Editing a minibinder against a DUF2283 protein

The target was a DUF2283 domain-containing protein from Pseudanabaena.

Target sequence: MRVEYDPIANAAYIRIRETEIIESEEVADGVVCDFDEQNKIVGVEILSIKQRTPAQIKSIIFPFDEQDKKSLRELFNIFAVSF

Starting binder sequence: SEAATLRMIKERLKILRNLSETQNASLFDIKFSFLKKYMKKKGVSDELTKAVVKEAEEYRAKIQ

All the structures here were predicted, and each effect on binding was computed from those models rather than measured.

We begin with Glu11His, in the binder's first helix. The glutamate made hydrogen bonds to the target's Asn10 and Ser48, including the backbone of Ser48. This variant ranked far worse than the starting design, our first baseline. It could not be placed reliably on the target, perhaps because a rigid ring cannot reproduce the bonding geometry of a carboxylate.

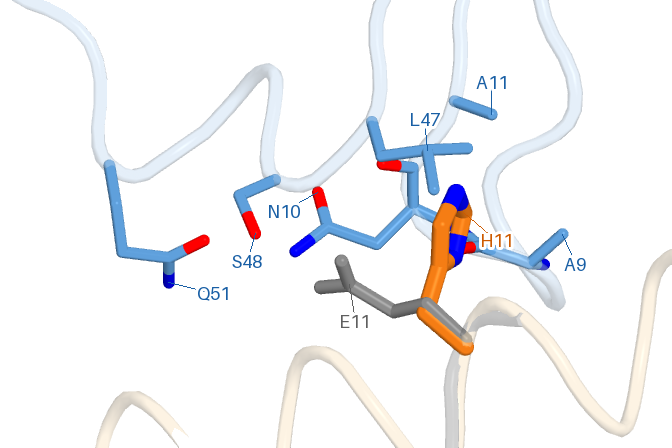
Glu11His laid onto the earlier pose, with the old side chain gray, the new one orange, and target residues including Asn10 and Ser48 blue. In every panel, a dashed line is a polar contact in that particular model; the discussion ignores those that don't recur across predictions.

Next, Glu11Thr offered those same target partners a small hydroxyl-bearing side chain. Binding was predicted to weaken sharply, and again no dependable complex emerged. Threonine can form hydrogen bonds, but it was probably too short to reach.

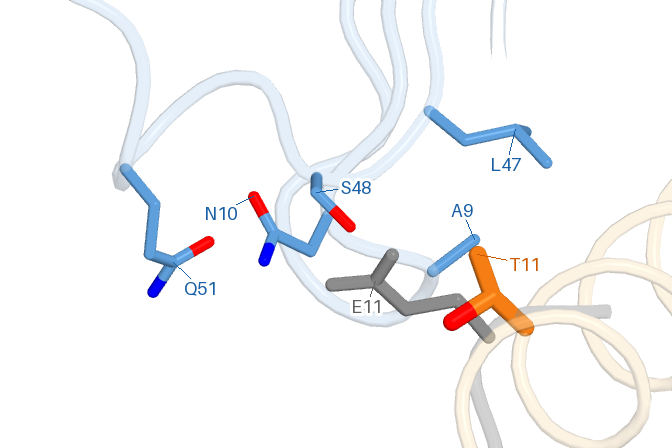
Glu11Thr beside the target's Asn10, Leu47 and Ser48.

Then came Arg12Val in the first helix with Lys42Arg in the second. Binder Arg12 formed a salt bridge with target Glu26 and lay against target Leu47, while binder Lys42 paired with target Asp29. The variant ranked far below the baseline, and its position on the target was uncertain. Losing the charge at 12 seems the likelier cause, but neither edit was tried alone.

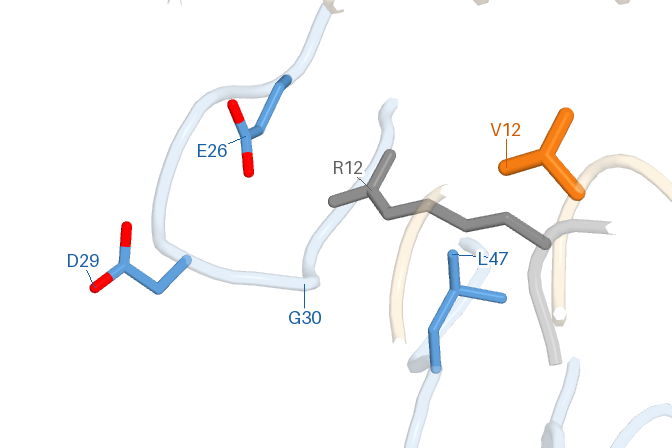
Arg12Val with the target's Glu26, Asp29 and Leu47.

Back at position 11, Glu11Gln kept the length of the side chain that reached target Asn10 and Ser48, while swapping its acid for an amide. It was predicted to bind much more weakly. Even this close substitute gave no trustworthy complex, suggesting that the site needed the carboxylate itself, with its charge and two hydrogen-bond-accepting oxygens.

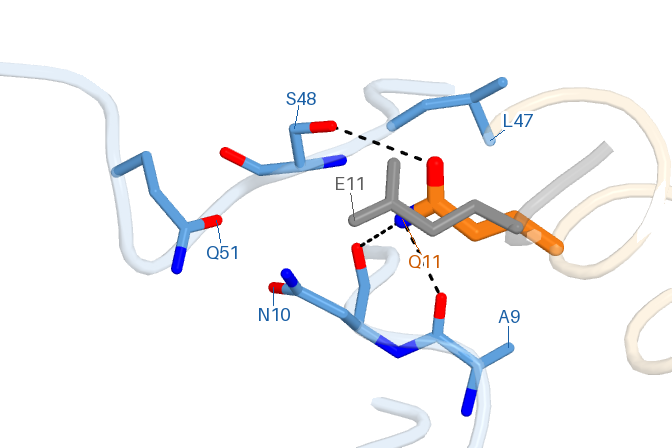
Glu11Gln near the target's Asn10 and Ser48.

Arg12Tyr and Ile15Ala together changed two first-helix residues that rested on target Leu47, one of them also the partner of target Glu26. The pair ranked far worse and left the binding arrangement unresolved. Tyrosine cannot form the salt bridge and alanine offers little nonpolar surface, so either edit could have been responsible.

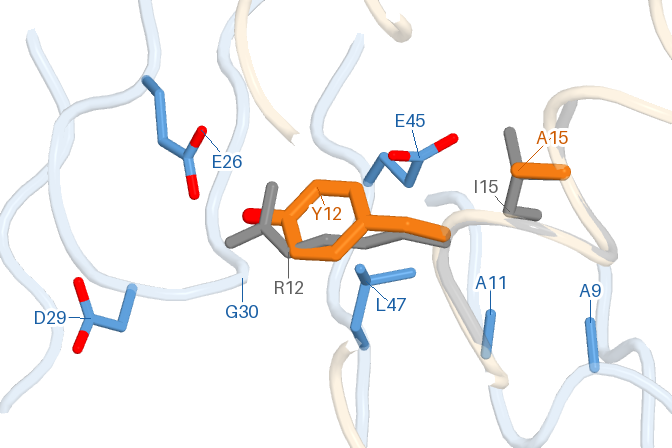
Arg12Tyr and Ile15Ala laid onto the earlier pose, with the target's Glu26, Glu45 and Leu47.

Now consider Ser26Arg in the second helix and Thr49Ser in the third. Neither original residue touched the target consistently. This variant ranked better and became the baseline, carrying both edits forward. Binder Arg26 hydrogen-bonded to the backbone of target Ile21 and Ile22 and leaned on Ile22, while binder Ser49 made no lasting contact. Arginine's long reach is a plausible explanation, although the edits were not separated.

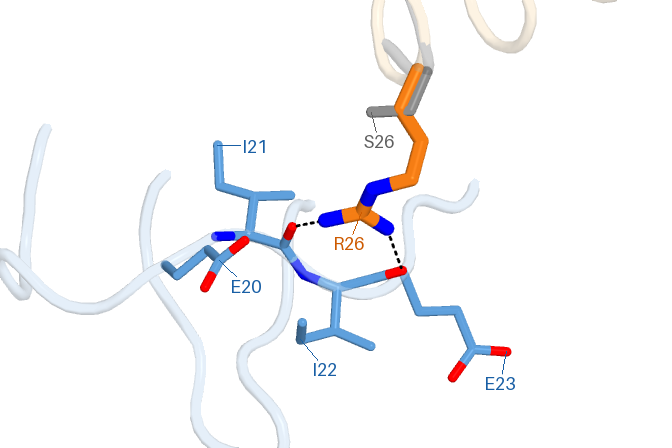
Ser26Arg alongside the target's Glu20, Ile21 and Ile22.

Phe34Ala removed a large second-helix ring that lay across target Ser24, Glu25, Glu26 and Val32. The edit was predicted to strengthen binding, and it joined the baseline. The alanine itself had no consistent partner. Elsewhere, binder Arg7 gained a hydrogen bond to target Ser48, binder Met8 met that same serine, and binder Glu11 reached target Ala9. Meanwhile, binder Ile15 left target Leu47 and binder Arg26 left target Ile22. Removing the ring may have let the helices settle more favorably.

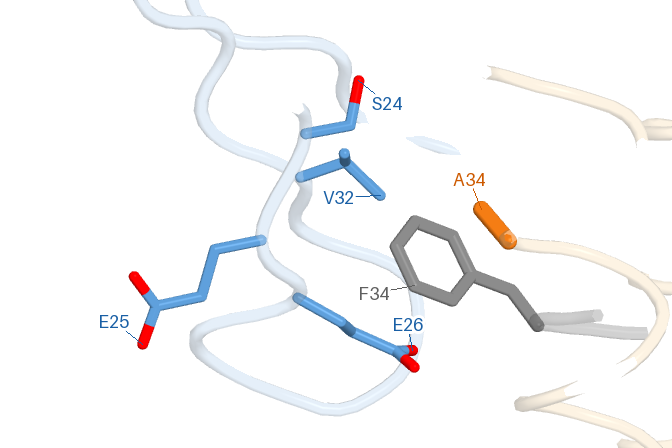
Phe34Ala facing the target's Ser24, Glu25, Glu26 and Val32.

The next variant combined Ile15Trp and Tyr38Lys. In the new baseline, binder Ile15 touched target Glu45, and binder Tyr38, in the second helix, rested on target Glu26 and hydrogen-bonded to target Asp29. Predicted binding was far weaker. With no reliable complex to inspect, crowding by tryptophan is only a guess, and the lysine may also have mattered.

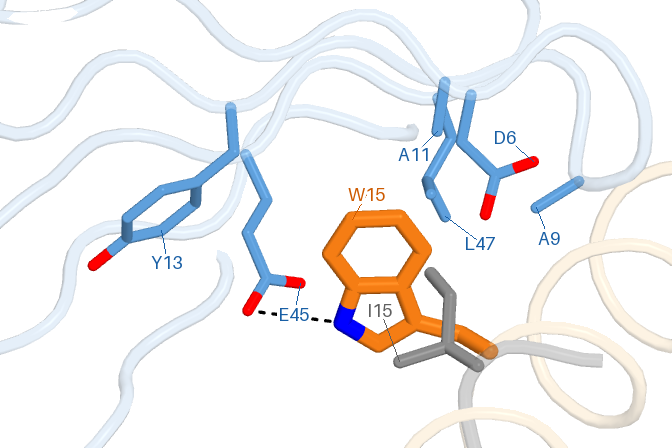
Ile15Trp among target residues including Ala9, Tyr13, Glu45 and Leu47.

Ile30Val trimmed one carbon from a second-helix residue that sat against target Ile22 and Glu23. It ranked about level with the baseline and was not kept. Valine retained both partners and added target Ser24, while binder Met8 lost touch with target Ser48. A smaller branched side chain apparently served about as well.

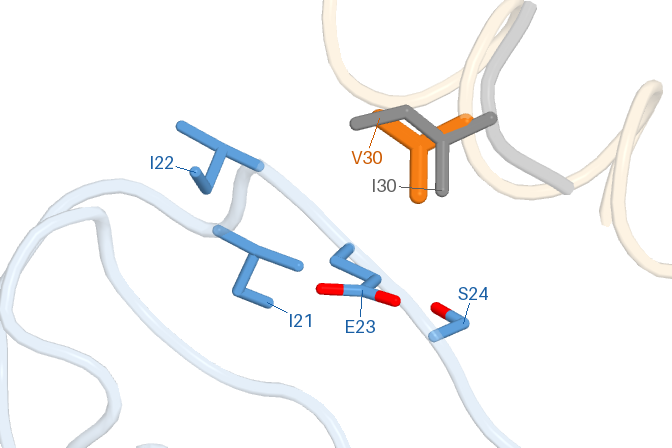
Ile30Val against the target's Ile22, Glu23 and Ser24.

Met8Gln and Arg17Tyr both fell in the first helix. Binder Met8 nestled among target Asp29, Gly30, Leu47 and Ser48, whereas binder Arg17 only grazed target Ile8. Together the edits ranked far worse. Glutamine hardly engaged the methionine's partners, and tyrosine found no regular contact. Binder Arg7 switched its hydrogen bond from target Ser48 to Gln51, and binder Lys14 lost its bond to the target Ile8 backbone. Lost nonpolar packing at position 8 is a likely cause, though it was not isolated.

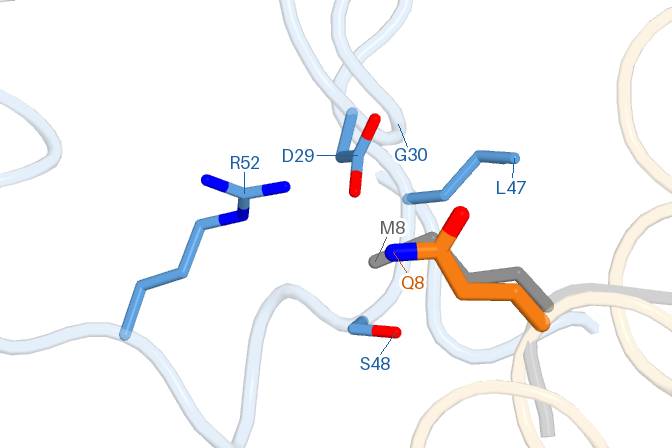
Met8Gln with the target's Asp29, Gly30, Leu47 and Ser48.

Ile30Met put a longer, unbranched chain where isoleucine met target Ile22 and Glu23. This variant was predicted to bind far more weakly. Methionine kept those contacts and added target Ile21, but binder Lys31 lost a hydrogen bond to target Ser24, and binder Met8 parted from target Ser48. The contacts alone do not explain so large a drop; perhaps the flexible chain fitted less well.

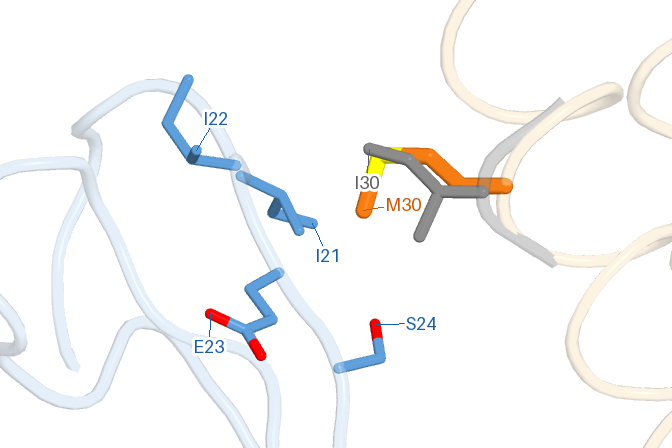
Ile30Met beside the target's Ile21, Ile22 and Glu23.

Ile15Leu came with Arg26Ser, which restored the original serine. At this stage binder Ile15 touched target Glu45, and binder Arg26 formed a salt bridge with target Glu20. The combination ranked worse. Leucine contacted target Ala9 and Ala11 as well as Glu45, but serine scarcely reached Glu20. The lost salt bridge may have outweighed the extra packing, although leucine could have carried its own cost.

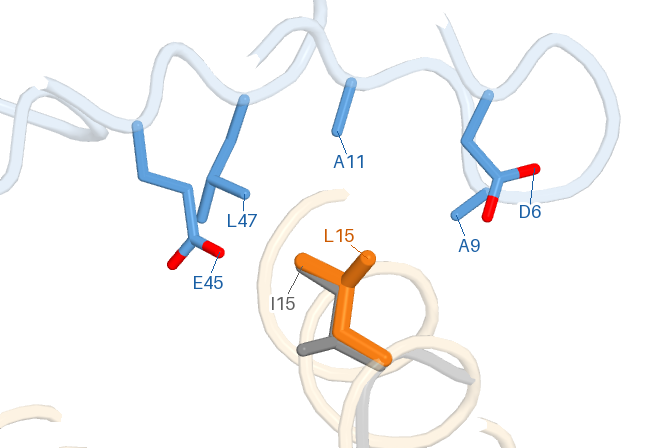
Ile15Leu with the target's Ala9, Ala11 and Glu45.

Arg7Lys and Lys14Gln changed two basic residues in the first helix. Binder Arg7 hydrogen-bonded to target Ser48 and lay against Gln51; binder Lys14 bonded to the target Ile8 backbone and rested on Ile8 and Ala9. The edits were predicted to weaken binding greatly. Both replacements still touched the target, but both hydrogen bonds vanished, as did the one from binder Tyr38 to target Asp29. Proximity, it seems, could not replace well-placed donors.

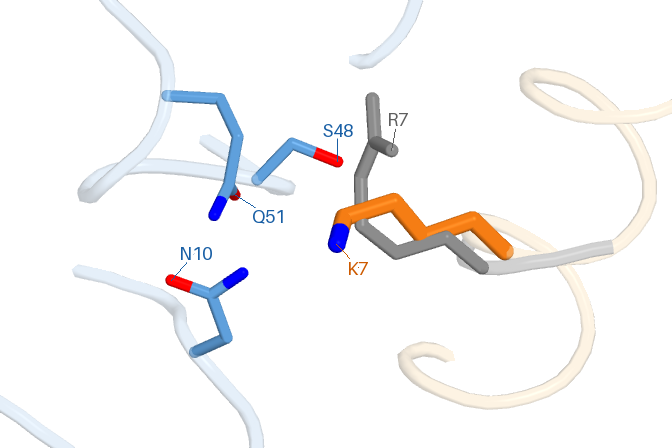
Arg7Lys near the target's Asn10, Ser48 and Gln51.

With Ile30Asn, the binder residue lying on target Ile22 and Glu23 became polar. The variant ranked far below the baseline. Asparagine gave up both contacts and hydrogen-bonded to target Ser24, while binder Lys31 lost its own bond to that serine. Exchanging one hydrogen bond for another probably left nothing to pay for the missing packing.

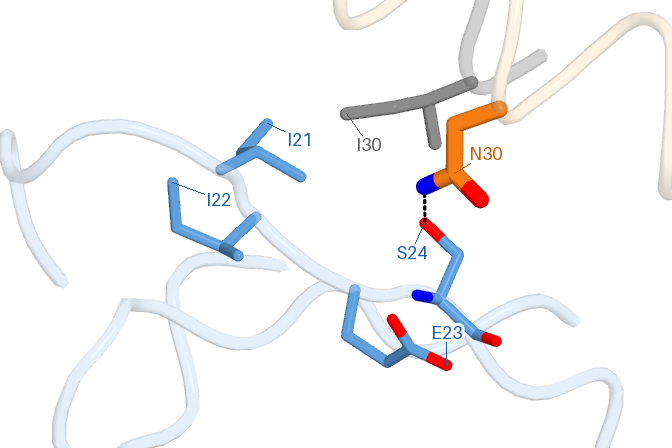
Ile30Asn with the target's Ile22, Glu23 and Ser24.

Ile30Val then returned alongside Tyr38Met. The isoleucine touched target Ile22 and Glu23, and the tyrosine touched target Glu26 and hydrogen-bonded to Asp29. This variant was predicted to bind more tightly, and both edits entered the baseline. Valine again added target Ser24, while methionine only brushed Glu26. Binder Ile15 gained target Ala9 and binder Ala34 gained Ser24, although hydrogen bonds from binder Asn18 to target Asp6 and binder Lys31 to Ser24 disappeared. Since valine alone had made little difference, the gain presumably came from replacing tyrosine or from the combination, perhaps by letting the second helix sit closer.

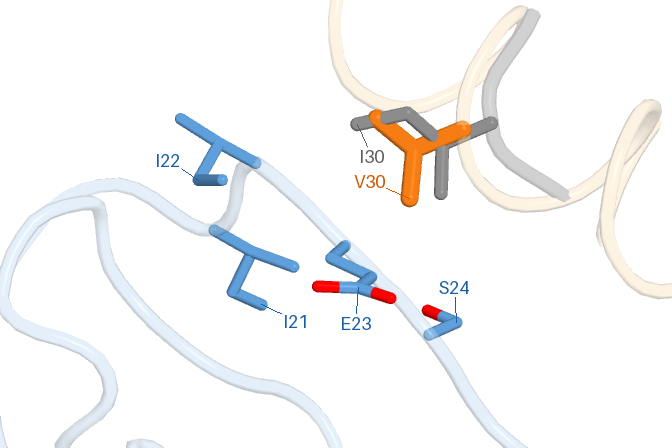
Ile30Val alongside target residues Ile21 through Ser24.

Arg7Glu and Met38Ile reversed one charge and introduced a branched side chain. Binder Arg7 hydrogen-bonded to target Ser48 and touched Gln51, while binder Met38 skimmed target Glu26. The variant ranked worse. Glutamate made no sustained contact, though isoleucine settled against Glu26 and binder Lys42 gained a salt bridge to it. Binder Ile15 lost target Glu45, and binder Val30 lost target Ser24. The new contacts may not have made up for these losses and the missing arginine.

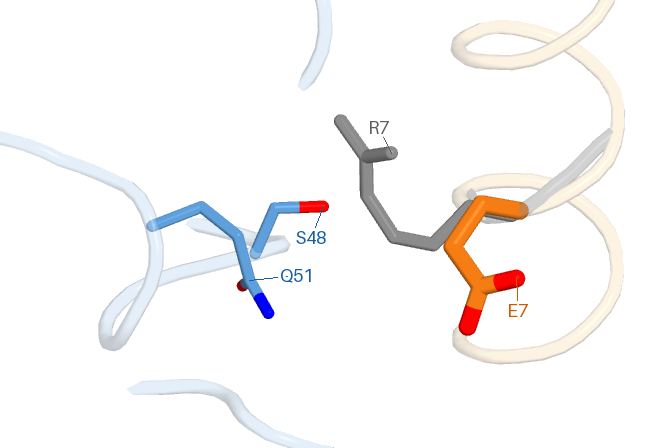
Arg7Glu beside the target's Ser48 and Gln51.

The best design overall therefore carried Ser26Arg, Ile30Val, Phe34Ala, Tyr38Met and Thr49Ser. It ranked far better than the starting design, and its interface was predicted with confidence.

Final binder sequence: SEAATLRMIKERLKILRNLSETQNARLFDVKFSALKKMMKKKGVSDELSKAVVKEAEEYRAKIQ

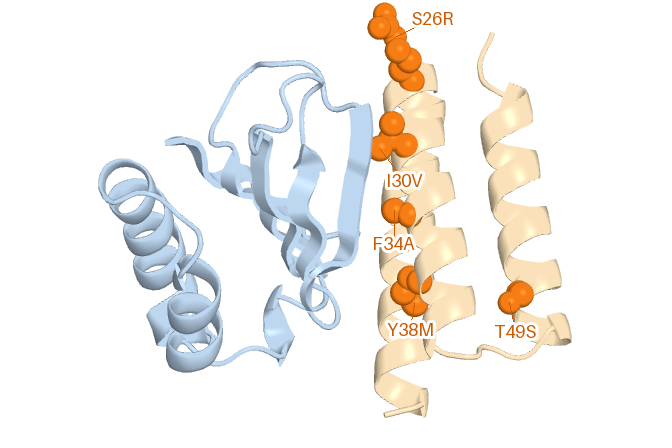
The final complex, with the target pale blue, the binder pale orange, and side chains that differ from the start as orange spheres.

So what does this target want? On the binder's first helix, the predictions most clearly favored glutamate at 11, hydrogen-bonded to target Asn10 and Ser48. With evidence only from paired edits, they also favored Arg7 and Lys14 as donors to target Ser48 and the Ile8 backbone, Arg12 opposite target Glu26, and nonpolar Met8 and Ile15 for packing.

On the second helix, they favored a compact, branched, nonpolar residue at 30, alanine over phenylalanine at 34 and, alongside Val30, methionine over tyrosine at 38. In the best model, positive charges met the target's acids: binder Arg26 with Glu20, binder Lys31 with Asp34 and Glu45, and binder Lys42 with Asp29. The predictions argued against replacing binder Glu11, removing the first helix's donors, or putting a long or polar side chain at 30. They also warned against judging a side chain by how much it touched, since a bulky residue with many neighbors could be worth removing.